# Tuning a minibinder against a DUF1934 protein

The target is a bacterial DUF1934 domain-containing protein. Its binding site is a largely hydrophobic stretch of strands, bordered by a helical segment and loops bearing tyrosines and acidic residues.

Target sequence: MEKDVIISIKGTQKYENADQDVIELVTEGRLEREGGSYTLSYQESELTGLEGTLTTFQIEPERVTLLRVGEYNSQMVFEEGRRHMAMYNTPYGAMTVGVNTRHLLAELDDQGGDIEIDYAIEIDHAIAGRNIFQIKVKEADGISLKQ

Starting binder, 94 residues: SDEIDEIIEELKDYIENDKDDNMVAKSKKKMIRIIIKMLEDKKPRKMLEKEKDDLVRDVRRLLKHLKKPDDMAIILLQLLNIIDLINDVVEANQ

Backbone model:
Amino acid sequence: MEKDVIISIKGTQKYENADQDVIELVTEGRLEREGGSYTLSYQESELTGLEGTLTTFQIEPERVTLLRVGEYNSQMVFEEGRRHMAMYNTPYGAMTVGVNTRHLLAELDDQGGDIEIDYAIEIDHAIAGRNIFQIKVKEADGISLKQ
Amino acid sequence: SDEIDEIIEELKDYIENDKDDNMVAKSKKKMIRIIIKMLEDKKPRKMLEKEKDDLVRDVRRLLKHLKKPDDMAIILLQLLNIIDLINDVVEANQ
Repeated sequence: MEKDVIISIKGTQKYENADQDVIELVTEGRLEREGGSYTLSYQESELTGLEGTLTTFQIEPERVTLLRVGEYNSQMVFEEGRRHMAMYNTPYGAMTVGVNTRHLLAELDDQGGDIEIDYAIEIDHAIAGRNIFQIKVKEADGISLKQ
Repeated sequence: SDEIDEIIEELKDYIENDKDDNMVAKSKKKMIRIIIKMLEDKKPRKMLEKEKDDLVRDVRRLLKHLKKPDDMAIILLQLLNIIDLINDVVEANQ
């Protein structure tokens, strides 16, 4: 199964002092199902600062992998109860980047649905940011659309 | 002419002028200091012109977002990507 969708993304960055920042995006994308897993993809724009990048969410029952390819390349794995770590070494310093997923909800079917990912990014084992992705996926209306 | 020196100074100016000292700000500044040191000592100036252009563009996109208080998730991604870009060029030049 593979179809065009409309993706609404709300990204909330939370700070310790109760401040927060919100980024909202609505974009066209693709929803694919292969076996028991969904793949959701869209092109980034200048609005998010990631222009030239294809962003893909690989959605499994208890794990979401966020892959970015293009001008920006990265992989983040979201899985409740498991901290995913990577080490970045340079001759001038090293740092450990961790992703700690606090809550993961993915309720998708072939018509779309909702994804929520509440996670923290850790730099050298200290929280460097806390983010919440709230993603709504809706079919592009097939009756009025030819694509 | 020497756009690498320009972005080094722009990054230093950010660190010197940013007054935030919460844990998020400290981690961000640590990554920026690593980037500054990599730029000063690893001589990205030996990289291909295209690679230099990409590096300068990416740092300036970061600096544009650093002027906004509200985009930390994107800022962290941009910082990591810049570190990866510089590190990859350094390894290729060995």

The binder's helix 4 lies across the strands, helix 2 reaches target Y92 and D124, and helix 3 runs past target G49, E71 and Y72. All structures and outcomes here come from computed models and comparisons of their interfaces, not from measurement. Each trial mutates the current lead, the best binder up to that point.

## 1. M23->T and P69->F

What happens with M23->T in helix 2 and P69->F in the loop before helix 4? The pair is predicted to be tolerated, and the start remains the lead. Binder T23 settles against target A126, while position 69 loses its backbone hydrogen bond to target Y15 and only grazes target D21. Gains and losses may cancel.

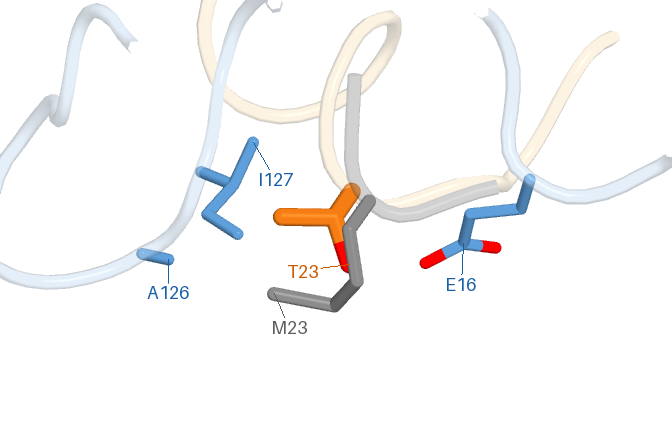
M23->T, with the old side chain gray, the new one orange, and target E16, A126 and I127 blue. Here and below, any dashes link polar atoms that lie close in one sampled model; only those that persist from model to model count as bonds in the text.

## 2. R61->P

How does helix 3 respond to R61->P? Predicted binding is weaker, so the mutation is dropped. Binder R61 donates a hydrogen bond to target Y72, which proline cannot do, and proline also tends to break helices. Either could matter, but the variant cannot be placed reliably on the target.

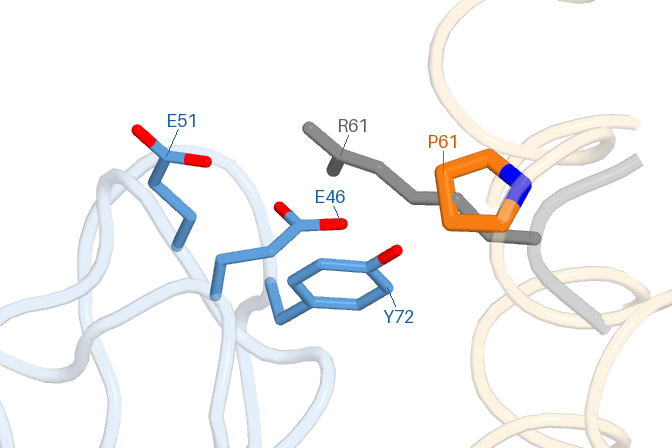
R61->P, overlaid on the earlier pose, with target E46, E51 and Y72.

## 3. D58->S and M72->R

What follows from D58->S in helix 3 and M72->R in helix 4? Predicted affinity is about the same, and neither is kept. Binder R72 leaves target Q13 for Y15 and a salt bridge with D21, while binder S58 finds no lasting partner. An added salt bridge need not improve a design.

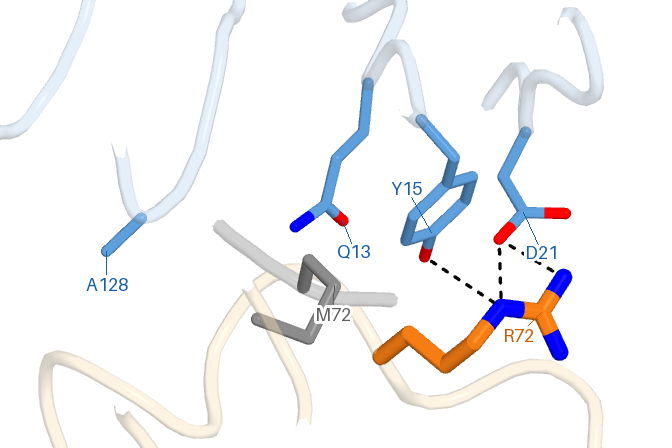
M72->R with target Q13, Y15, D21 and A128.

## 4. D58->M and D70->T

What if two acids become neutral through D58->M and D70->T? Predicted binding is stronger, and this variant becomes the current lead. Where binder D58 only brushes target Y72, methionine rests against both E71 and Y72. Binder loop position 70 stays in marginal contact. Better packing or the removal of charge near target acids could be responsible, and neither mutation can be credited alone.

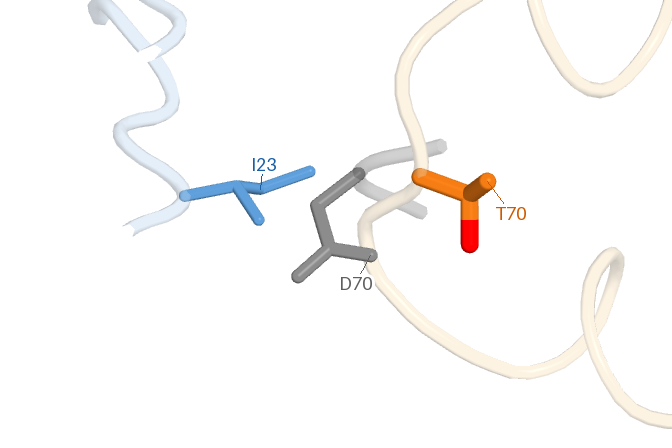
D70->T near target I23, with the old binder overlaid on the new pose.

## 5. D71->L

What does D71->L do in the same loop? Predicted affinity is far higher, and the leucine is carried forward. The aspartate hydrogen-bonds to target N131, whereas leucine nestles among target G11, T12, Q13, I23, N131 and F133. Glycine leaves room, and isoleucine and phenylalanine offer nonpolar surface, so this patch probably rewards a sizeable hydrophobic group.

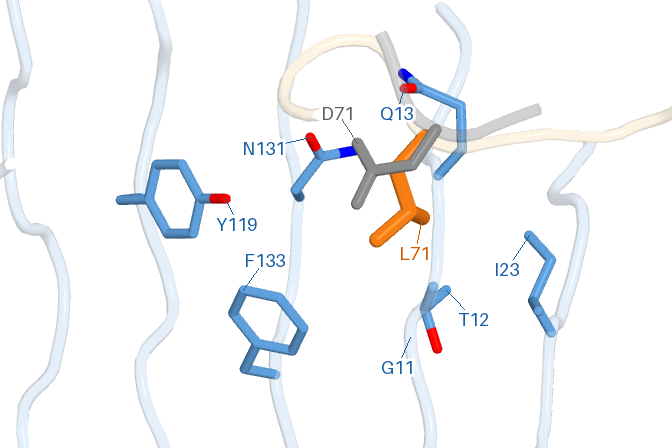
D71->L with target G11, T12, Q13, I23, Y119, N131 and F133.

## 6. K37->G and L71->S

How do the smaller residues of K37->G and L71->S fare? Together they are predicted to be damaging, and the lead stands. Serine retains only target Q13 from the leucine's patch, and glycine loses the lysine's packing and backbone hydrogen bond with target Y92. This fits a need for hydrophobic bulk at binder position 71, though glycine may also loosen helix 2.

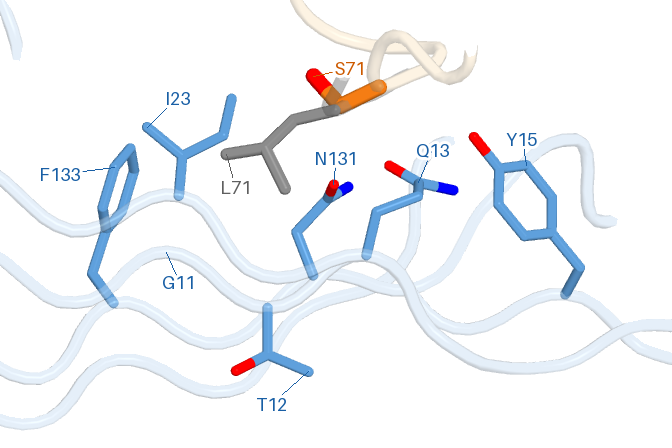
L71->S with target G11, T12, Q13, Y15, I23, N131 and F133.

## 7. D54->K and L77->V

What comes of reversing a charge with D54->K while shortening a side chain with L77->V? The pair is predicted to be advantageous, and both join the lead. Binder V77 keeps the leucine's contacts with target L50, R68 and Y72 and adds S74. Binder K54 only just reaches target E71, but a positive charge may suit that acidic neighbor. Their contributions cannot be separated.

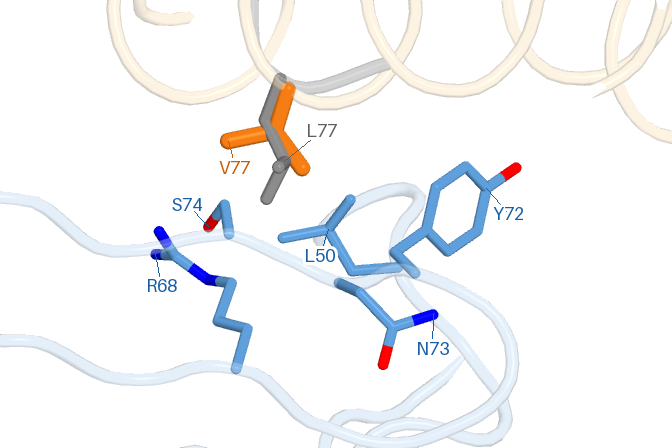
L77->V with target L50, R68, Y72, N73 and S74.

## 8. N81->D

Does N81->D, an amide-to-acid swap in helix 4, matter? Predicted affinity is lower, so asparagine stays. Both residues touch target Y72 and hydrogen-bond to the backbone of target N73, so the contacts do not explain the drop. One possibility is the cost of partly burying a charge.

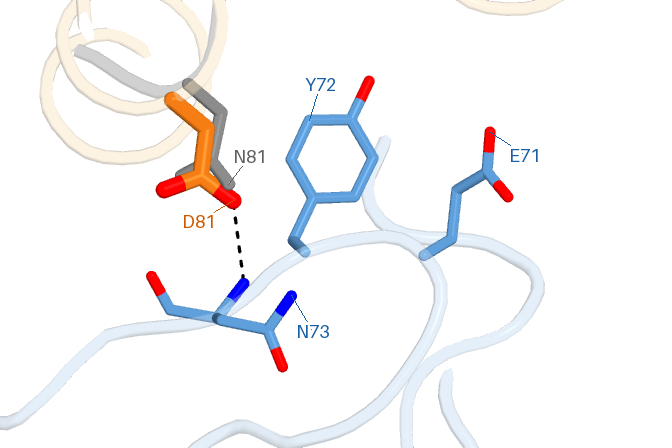
N81->D with target E71, Y72 and N73.

## 9. A73->Y and V77->M

What happens when helix 4 gains bulk through A73->Y and V77->M? Predicted binding is far weaker, and both are discarded. Binder A73 sits against target Y119, with a backbone hydrogen bond to target N131. Tyrosine instead meets target R68, M76 and F133, while binder M77 keeps only target S74. The larger pair may keep the helix from seating closely.

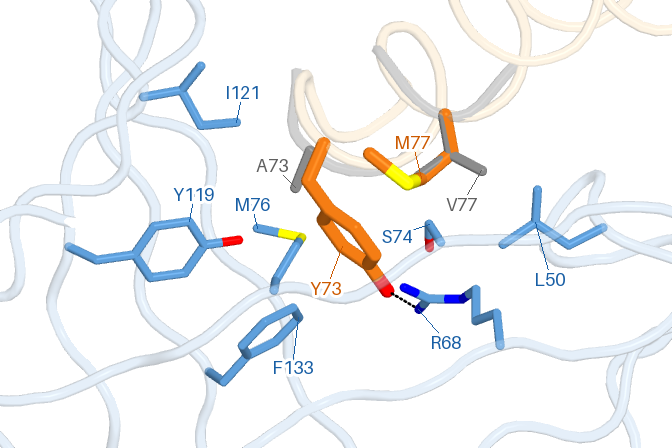
A73->Y and V77->M with target L50, R68, S74, M76, Y119, I121 and F133.

## 10. A73->D

What about A73->D alone? It is predicted to be tolerated, without displacing the lead. Aspartate trades the alanine's contacts for a salt bridge with target R68 and contact with target M76. The nearby arginine plausibly compensates for bringing an acid into the interface.

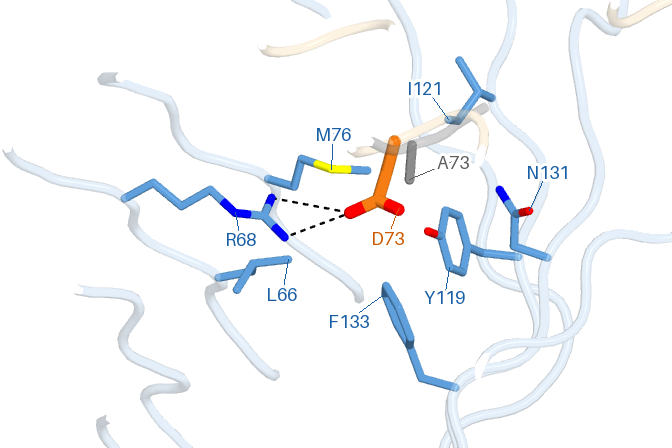
A73->D with target L66, R68, M76, Y119, I121, N131 and F133.

## 11. M23->P and M38->F

How does helix 2 take M23->P and M38->F? Predicted binding is essentially unchanged, and the lead keeps both methionines. Proline still touches target E16 but loses the backbone hydrogen bond to it, along with contact to target I127. Phenylalanine holds target Y92 and lets go of P91. These lost contacts seem to count for little.

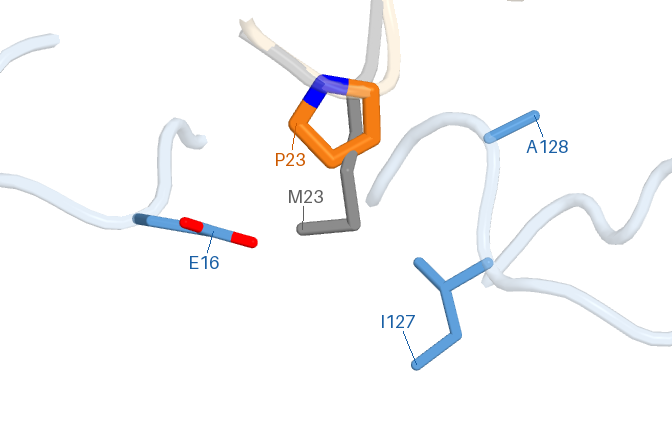
M23->P with target E16, I127 and A128.

## 12. M23->P

Does M23->P behave differently by itself? It is again predicted to be tolerated, and the lead stays. This time proline has no consistent contact with the target, which suggests that binder position 23 carries little of the interface.

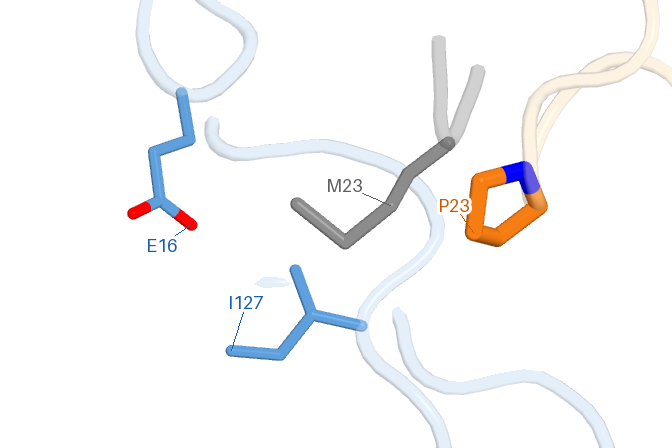
M23->P with target E16 and I127.

## 13. R61->F and N81->S

What is the effect of R61->F with N81->S? Predicted affinity is far lower, and neither is kept. Binder R61 lies against target G49 and Y72, hydrogen-bonds to that tyrosine and forms a salt bridge with target E71. Phenylalanine touches target E46 and G49 but makes neither polar link. Binder S81 also loses the hydrogen bond to the target N73 backbone, so both mutations may contribute.

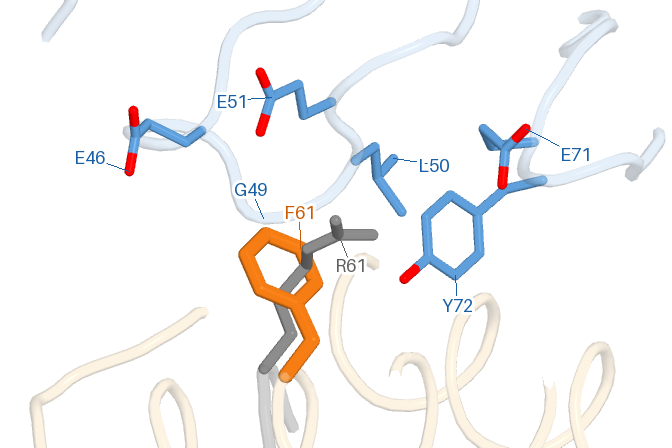
R61->F with target E46, G49, L50, E51, E71 and Y72.

## 14. M23->H and V77->M

How does V77->M fare alongside M23->H? The combination is predicted to be damaging and is set aside. Histidine leaves target E16 and hydrogen-bonds to the backbone of target I123 and A126. Binder M77 has the same neighbors as valine, so the contacts offer no clear cause. Since position 23 tolerates other changes, suspicion falls on M77, though it is not tested alone.

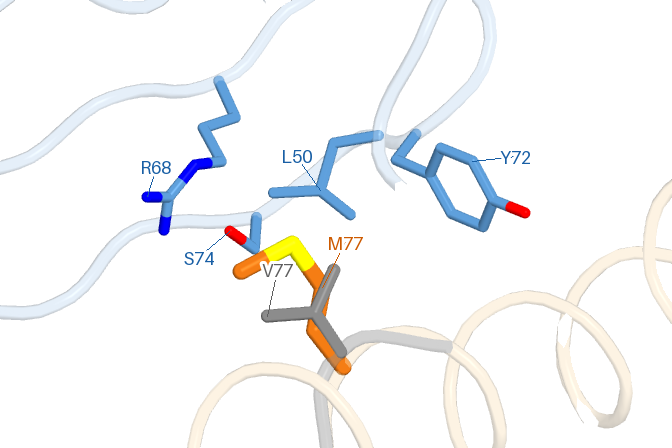
V77->M with target L50, R68, Y72 and S74.

## 15. K64->H

What does K64->H change in helix 3? Predicted affinity holds roughly level, and lysine is retained. Histidine loses the salt bridge to target E46 and finds no stable replacement. That ion pair appears dispensable, perhaps because water competes for both charges.

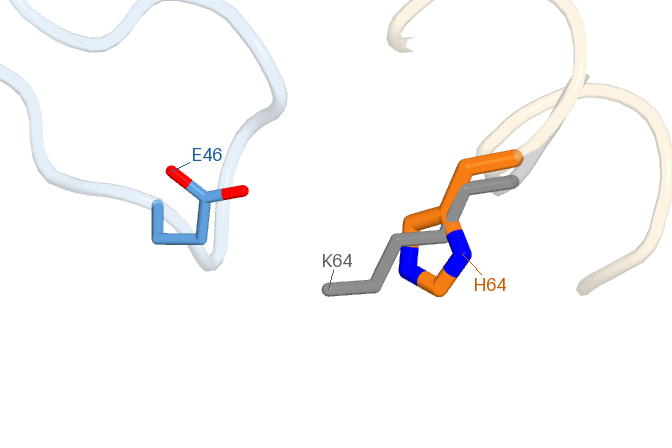
K64->H with target E46.

## 16. L71->F and M72->H

What if L71->F and M72->H place rings side by side? They are predicted to be tolerated, leaving the lead in place. Phenylalanine still covers target G11, I23 and F133, consistent with a hydrophobic preference there. Histidine gives up the methionine's packing against target I121, A128 and G129 but adds hydrogen bonds to target Q13, Y15 and N131, which may offset the loss.

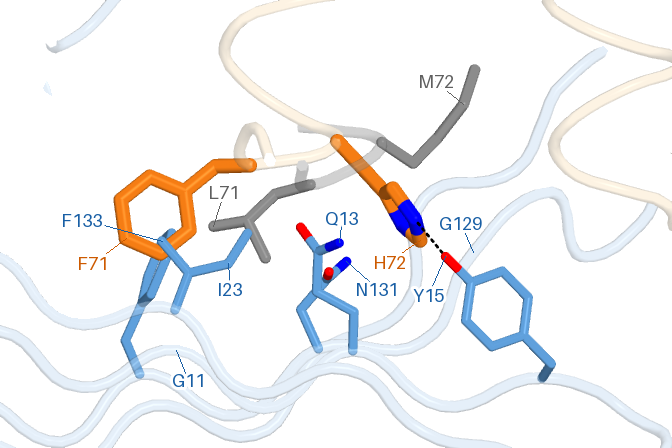
L71->F and M72->H with target G11, Q13, Y15, I23, G129, N131 and F133.

## 17. R61->Y

How does R61->Y, which brings a ring with a hydroxyl, compare? Predicted binding is far weaker, so arginine stays. Tyrosine touches target G49 and Y72 and hydrogen-bonds to the G49 backbone, but the salt bridge to target E71 and the hydrogen bond to Y72 disappear, and the binder shifts on the target. Arginine's charge and reach are probably what this spot favors.

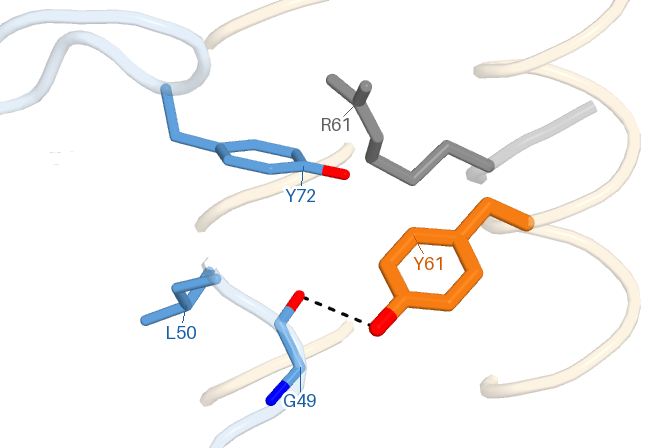
R61->Y with target G49, L50 and Y72, the old binder overlaid on the new pose.

## What the target favors

The best design is the lead from trial 7, carrying D54->K, D58->M, D70->T, D71->L and L77->V. Its predicted binding is far stronger than that of the start, and its interface is modelled with confidence.

Final sequence: SDEIDEIIEELKDYIENDKDDNMVAKSKKKMIRIIIKMLEDKKPRKMLEKEKDKLVRMVRRLLKHLKKPTLMAIILVQLLNIIDLINDVVEANQ

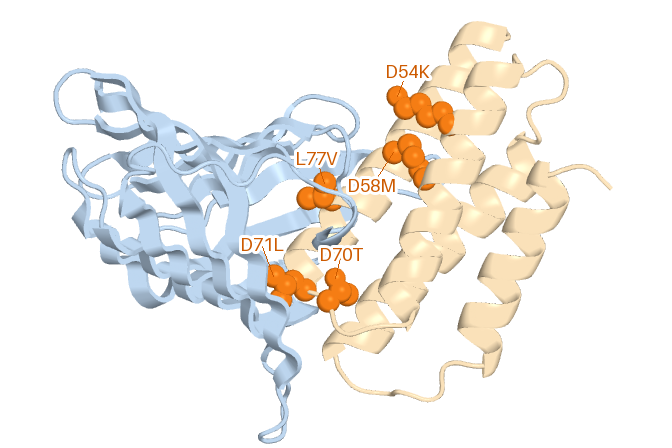
The final complex, with the target pale blue, the binder pale orange and side chains that differ from the start as orange spheres.

The predictions most clearly favor a large hydrophobic residue at binder position 71, against target G11, I23 and F133, and arginine at binder position 61, beside target E71 and Y72. Binder position 81 does better with asparagine than aspartate. Binder M58 with T70, and K54 with V77, are favored as pairs, and every gain includes the removal of an aspartate.

Binder positions 23, 38, 64 and 72 accept some variation, and 73 takes alanine or aspartate. The predictions argue against proline or aromatic rings at 61, added bulk at 73 and 77 together, and shrinking 37 and 71 together.